A phenylalanine on a β-strand, with a tyrosine two places along and several glutamates nearby, marked the binding site on the target, a DUF4625 domain-containing protein from the Bacteroidota/Chlorobiota group. The binder was a 66-residue miniprotein that faced it with two helices. All structures and outcomes here, including every effect on binding, were predicted by computation rather than measured.

Target sequence: MALPKVSQRVTRKPKMKKFVPALLFLFVFVSCSKKEQEKFEAFSPEAFAYDIGDSWEVNATVNVKGFAVKEIEKEFSASIDYTVDISGPDSLDVEAIFADTKEVTSNELTDLQLEAQFELNYDSPEGLYKIVFNITDNNSGETTSALAEFELQK

Starting binder: SLEEEIAEVRKRIQRAYKYIKKLEEKLEKGPSEKDERMLQQVRRFLMRLMMKLMELMRKMARRRRQ

Here is the predicted structure of the unmutated complex.
């Protein structure tokens, strides 16, 4: 089980009016470059829903990075499985309301975006919902997850 | 099929656009930070759908030449 969810990248760069030597203890680091392998993680989850007349359309995305790639003859391939669970008001809970596999082959792979789209019955309770991406890197077997929220409101 | 994908993406574009118009009208009546964030999210989503549609249309054009 991977420990951390998306680690914060927020460099709170507190440039205080007081110049403190401890703040000069910067990351004398090499910019996150190609020599350091990224962790498999999900980041920037988003979700929203809107009324489409006879139901609600829910759209959700999340980005992934640090996944394993297979190289075959100058091409790199990645394979990511994911499922989406939701929970909402009145103890509504639906596992795997969406599932898919993102497979990409390219001579240059960058971060990938996972998409989910599904509809909810118009009778679904209004209010705040949580949506969870459960993500597996098929090449490494590593897993990660991400959480977003959406609201149903007429 | 490719034709079905194009039709689905076009439908999603129409829905997103309609919702964007609804949010814009709501924001004309009063400021809301929540609605502004939602508008930005849906606008980014619409942009991705437009790019996907262009890619699918290019695939269709290539298929017809082959």
């Amino acid at each position: 089980m991977a420990l951390p969810k998306v680690s914060q990248r927020v460099t709170r760069k507190p440039k205080m009016k007081k110049f403190v030597p401890a703040l000069l203890f910067l990351f004398v680091f090499v910019s996150c470059s190609k020599k350091e392998q990224e962790k498999f993680e999900a980041f920037s989850p988003e979700a929203f829903a809107y009324d489409i007349g006879d139901s609600w359309e829910v759209n959700a995305t999340v980005n992934v990075k640090g996944f394993a790639v297979k190289e075959i003859e100058k091409e790199f391939s990645a394979s990511i499985d994911y499922t989406v669970d939701i929970s909402g008001p009145d103890s509504l809970d639906v596992e795997a309301i969406f599932a898919d596999t993102k497979e990409v082959t390219s001579n240059e792979l960058t971060d990938l975006q996972l998409e989910a789209q599904f509809e909810l019955n118009y009778d679904s309770p209004e209010g705040l919902y949580k949506i969870v991406f459960n993500i597996t890197d098929n090449n490494s077997g590593e897993t990660t997850s991400a959480l977003a929220e959406f609201e149903l409101q007429k | 099929s490719l034709e079905e994908e194009i039709a689905e993406v076009r439908k999603r574009i129409q829905r997103a656009y309609k919702y964007i118009k609804k949010l814009e009208e709501k924001l004309e009546k009063g400021p809301s930070e929540k609605d502004e964030r939602m508008l930005q999210q849906v606008r980014r989503f619409l942009m991705r759908l437009m790019m996907k549609l262009m890619e699918l249309m290019r695939k269709m054009a290539r298929r017809r030449r082959q």

Initially, the binder's second helix laid M38, V42 and F45 against that phenylalanine, the target's F48, while R15 and Y19 of the first helix met the target's Y50. Each variant carried one substitution in the binder and was compared with the incumbent, the best design up to that point.

The substitution R to K at position 15 came out far behind in the prediction. The arginine had rested against the target's Y50 and I52 and formed salt bridges with its E57 and E119; lysine kept only the I52 contact. Since the charge was unchanged, arginine's reach and flat guanidinium group probably mattered. New polar contacts elsewhere did not compensate.

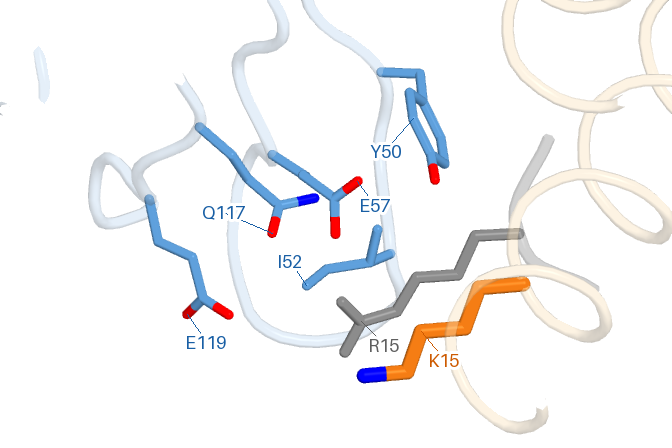
R to K at position 15, with the old side chain in gray, the new one in orange, and target residues including Y50, I52, E57 and E119 in blue. In every panel, a dashed line is a polar contact in that particular model; the text follows the consensus of the predictions, so the two can differ.

With E to A at position 4, the ranking hardly moved. Neither side chain made a lasting contact with the target from this spot early in the first helix.

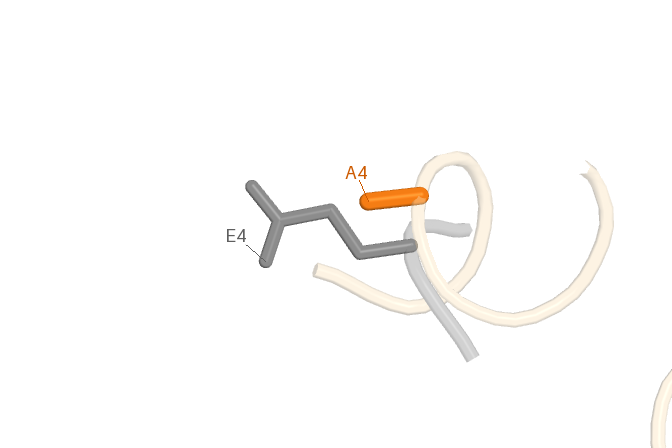
E to A at position 4, with no target residue near enough to draw.

E to Y at position 8 also ranked level with the incumbent. Glutamate had only grazed the target's Q117, whereas tyrosine hydrogen-bonded to it, and the binder's R12 gained a salt bridge to the target's E57. The added contacts brought no predicted advantage.

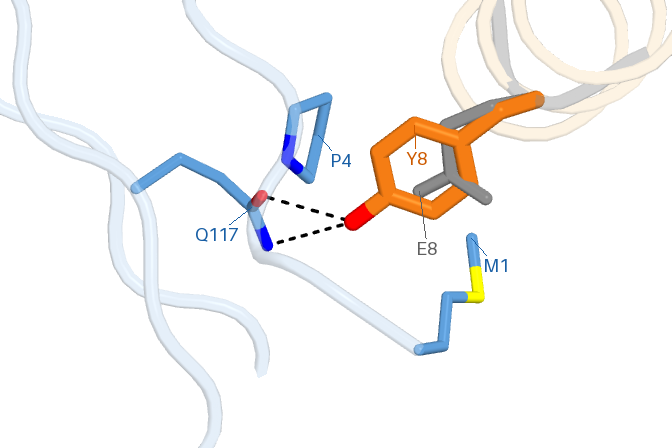
E to Y at position 8 with the target's M1, P4 and Q117, the old binder laid onto the new pose.

By the model, M to R at position 38 left the binder about as likely to bind. Methionine's nonpolar contact with the target's F48 gave way to a salt bridge with its E151, and the two may have been of similar value.

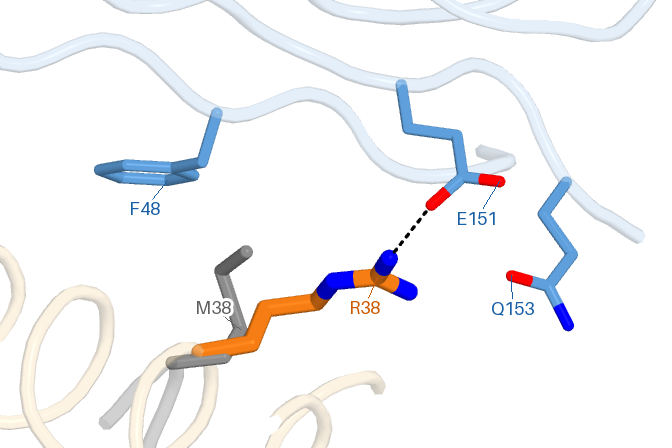
M to R at position 38, shown with the target's F48, E151 and Q153.

Q to H at position 41 ranked far lower. Glutamine had only brushed the target's E46, A47 and F48, while histidine lay against E46 and F48 and hydrogen-bonded to E46. These closer contacts did not explain the loss, though a rigid ring may have been awkward to accommodate.

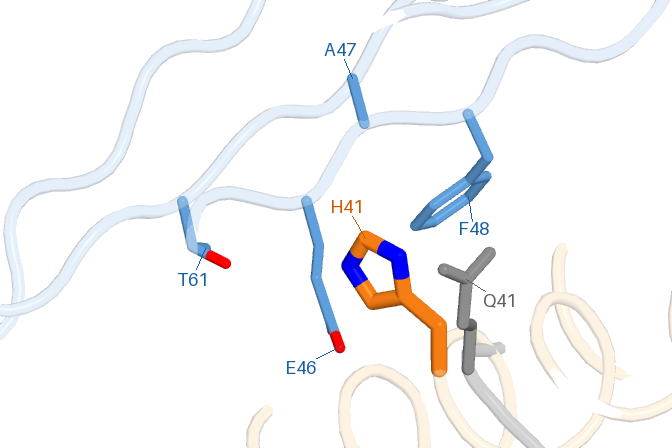
Q to H at position 41, shown with the target's E46, A47, F48 and T61.

The variant with V to K at position 42 was much less likely to bind, by the model. Valine had sat against the target's F48, and with lysine the binder could not be placed reliably. A long, charged side chain presumably fitted poorly where a compact, nonpolar one had covered the ring.

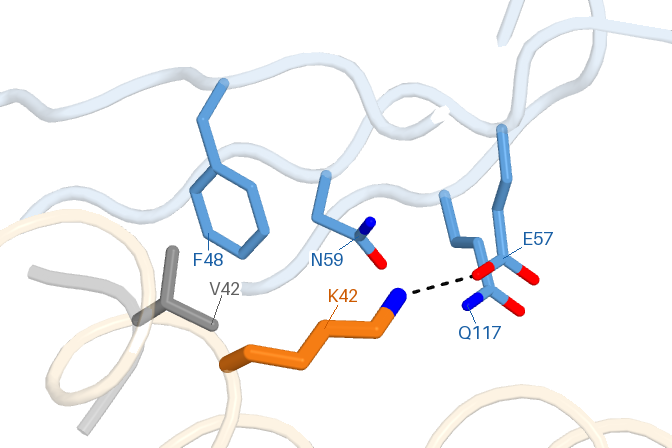
V to K at position 42, shown with the target's F48, E57, N59 and Q117.

Q to G at position 41 fell far behind in the prediction. Glycine retained just a glancing contact with the target's F48, and the binder's R15 came away from the target's Y50. Glycine also tends to destabilize helices. Together with the histidine result, this suggested that the position needed a flexible, helix-friendly side chain.

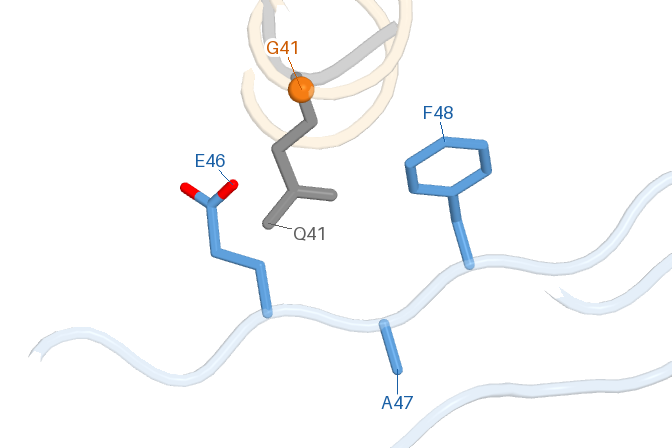
Q to G at position 41, shown with the target's E46, A47 and F48.

R to N at position 44 made no real difference to the ranking. Arginine's salt bridge with the target's E46 disappeared, and asparagine formed nothing lasting in its place, so that bridge appeared dispensable.

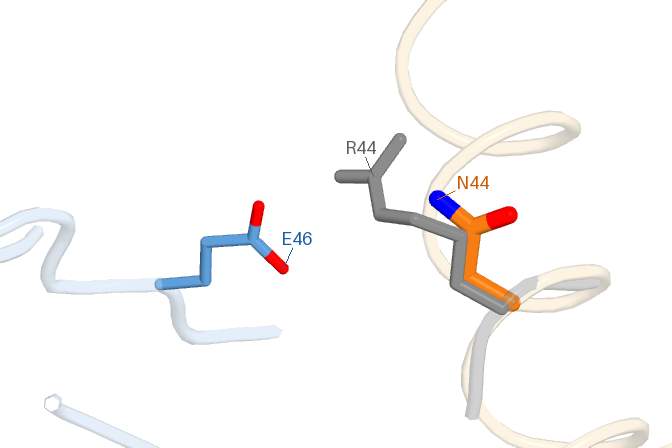
R to N at position 44, shown with the target's E46.

For Y to L at position 19, the ranking dropped steeply. Leucine rested against the target's Y50 as tyrosine had, but on the other helix the binder's R48 lost its hold on the target's Q113. Keeping a hydrophobic contact at position 19 was evidently not enough.

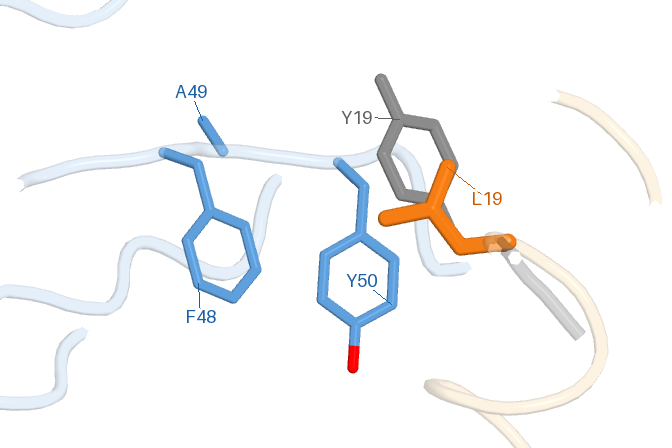
Y to L at position 19, shown with the target's F48, A49 and Y50.

R to T at position 12 came out behind in the prediction. Arginine had hydrogen-bonded to the target's N59 and lain along its Q117, while threonine only skimmed the target's Y50, E57 and Q117. It was probably too short to engage this polar patch.

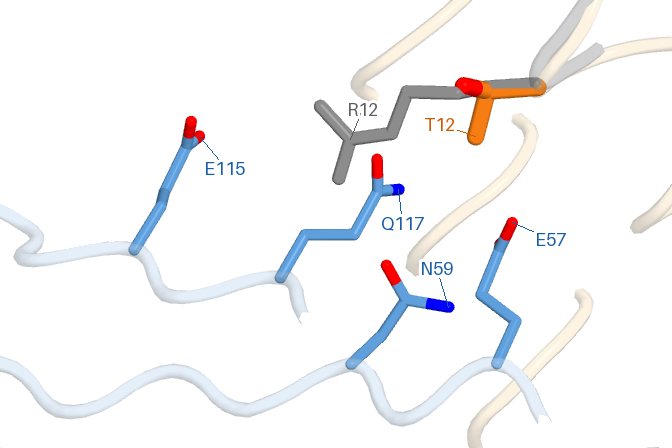
R to T at position 12, shown with the target's E57, N59, E115 and Q117.

Y to E at position 19 ranked higher and became the incumbent. Glutamate still lay against the target's Y50, and the interface shifted around it. The binder's K34 gained a hydrogen bond to the target's Q153, and its M38 and Q41 settled against the target's Y50 and F48, respectively. Meanwhile, the binder's R12 and R48 lost hydrogen bonds to the target's N59 and Q113, and its R15 left Y50. Tyrosine, leucine and glutamate all touched Y50, so the benefit may have come from how the whole binder was seated.

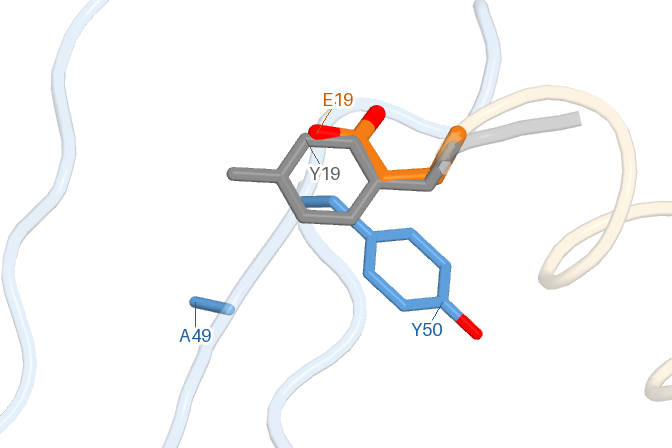
Y to E at position 19, shown with the target's A49 and Y50.

On this new background, F to D at position 45 made binding far less likely, by the model. Phenylalanine had rested on the target's F48 and N59; aspartate left no dependable binding arrangement. Burying a small, charged group there would be costly, a plausible cause.

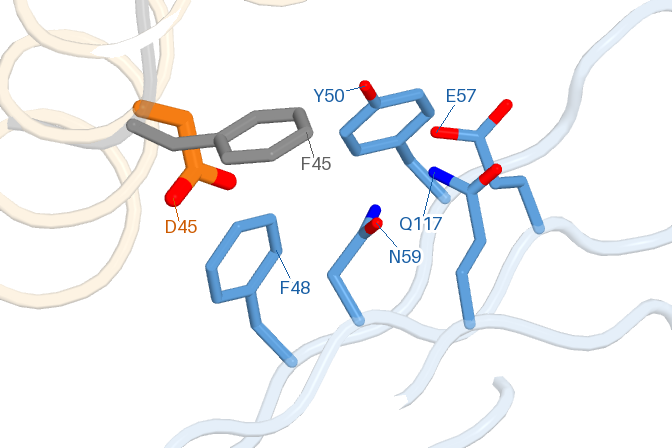
F to D at position 45 with the target's F48, Y50, E57, N59 and Q117, the variant laid onto the earlier design's pose.

E to Y at position 8, now alongside the binder's E19, ranked lower. Tyrosine again hydrogen-bonded to the target's Q117, and the binder's R12 gained links to the target's E57 and N59, but its V42 lost contact with the target's Y50. That loss may have outweighed the polar gains. A substitution that was neutral on one background had become a liability on another.

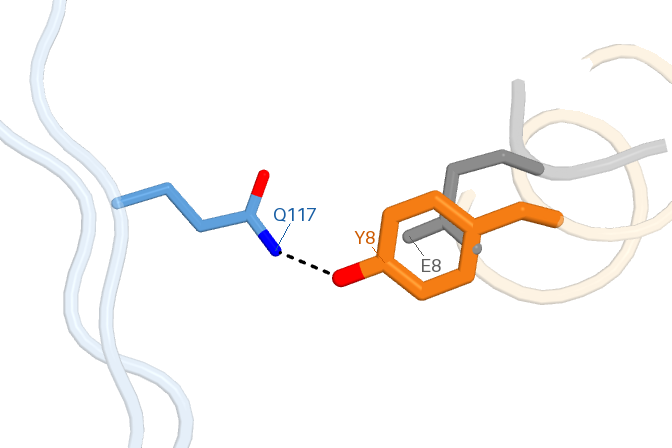
E to Y at position 8, shown with the target's Q117.

The variant with Y to E at position 17 finished even with the incumbent in the prediction. Neither residue engaged the target steadily, which fitted the tolerance of so different a side chain.

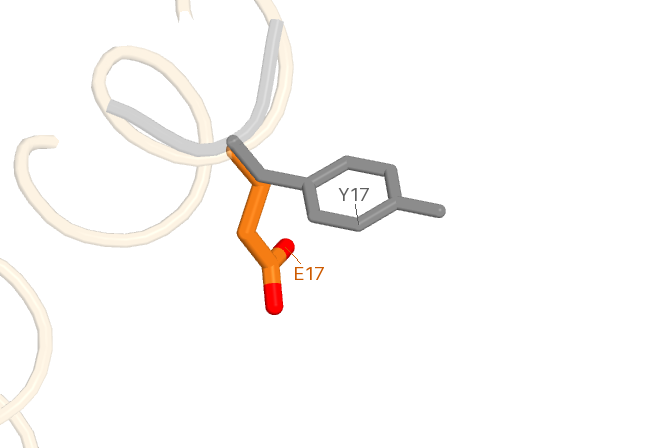
Y to E at position 17, with no target residue within drawing range.

F to L at position 45 came out ahead in the prediction and was carried forward with E19. Leucine preserved the contacts with the target's F48 and N59. The binder's R12 exchanged a hydrogen bond to the target's Q117 for one to N59 and a salt bridge to E57, and the backbone of its A16 hydrogen-bonded to the target's Y50. In return, the binder's R15 let go of E57 and its M38 of Y50. Unlike aspartate, leucine kept the spot nonpolar, and its smaller bulk may have let the helices sit better.

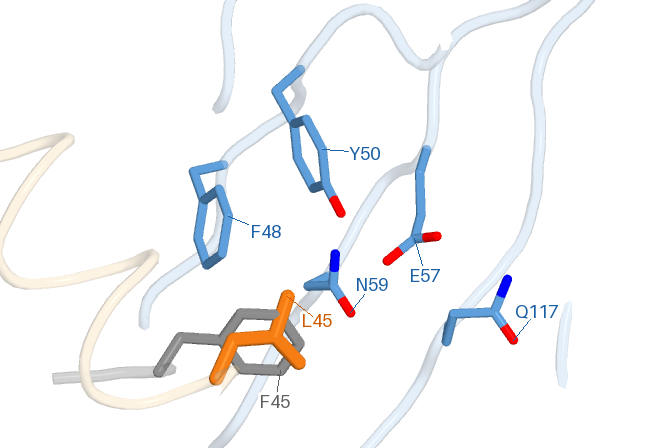
F to L at position 45, shown with the target's F48, Y50, E57, N59 and Q117.

R to E at position 44 ranked far below this incumbent. Arginine had paired with the target's E46, and with glutamate no trustworthy complex emerged. Since neutral asparagine had been tolerated on the starting design, repulsion from E46 was a likelier cause than the missing salt bridge.

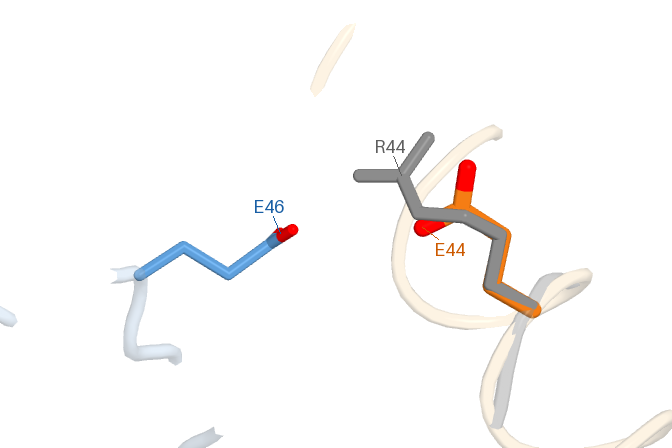
R to E at position 44 with the target's E46, the variant laid onto the earlier design's pose.

R to V at position 48 was less likely to bind, by the model. The arginine had lain against the target's E115 and formed a salt bridge with it, while valine scarcely reached the target's Q113 or E115. The binder's R12 and K52 paired with E115 instead and its R15 regained the target's E57, but its K34 lost the target's E151. The rearranged charges apparently could not replace the long, basic side chain.

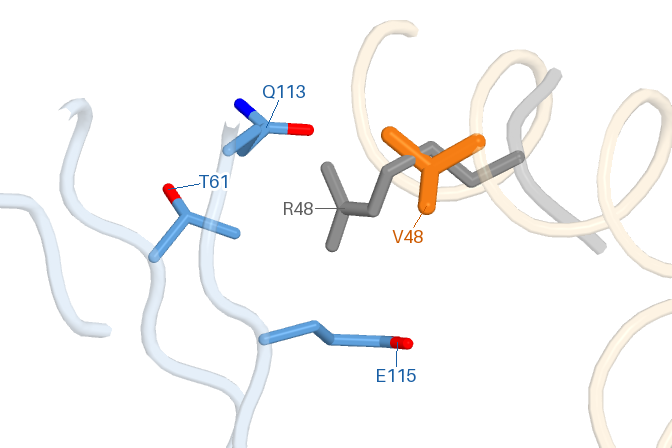
R to V at position 48, shown with the target's T61, Q113 and E115.

The best design overall combined Y to E at position 19 with F to L at position 45. It ranked far higher than the start, and its interface was predicted with confidence.

Final binder: SLEEEIAEVRKRIQRAYKEIKKLEEKLEKGPSEKDERMLQQVRRLLMRLMMKLMELMRKMARRRRQ

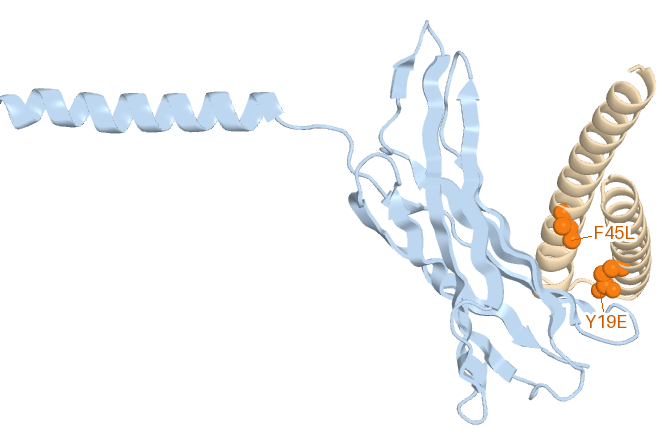
The final complex, with the target in pale blue, the binder in pale orange and the side chains that differ from the start as orange spheres.

The predictions favored a nonpolar center over the target's F48, with valine at binder position 42, leucine rather than phenylalanine at 45, and no charge at either. Nearby, position 41 did best with glutamine, while 38 accepted methionine or arginine. Against the target's Y50, glutamate at binder position 19 outranked tyrosine and leucine.

Around that center, the model favored long, basic side chains on the binder: R12 for the target's E57, N59 and Q117, R15 for its Y50 and I52, and R48 for its E115. The binder's K34 reached the target's E151 and Q153 but was never varied. Binder positions 4 and 17 tolerated change, and tyrosine at 8 offered nothing. The choices predicted to hurt were shortening those arginines, even to lysine at 15, placing histidine or glycine at 41, and setting an acidic residue at 44 opposite the target's E46.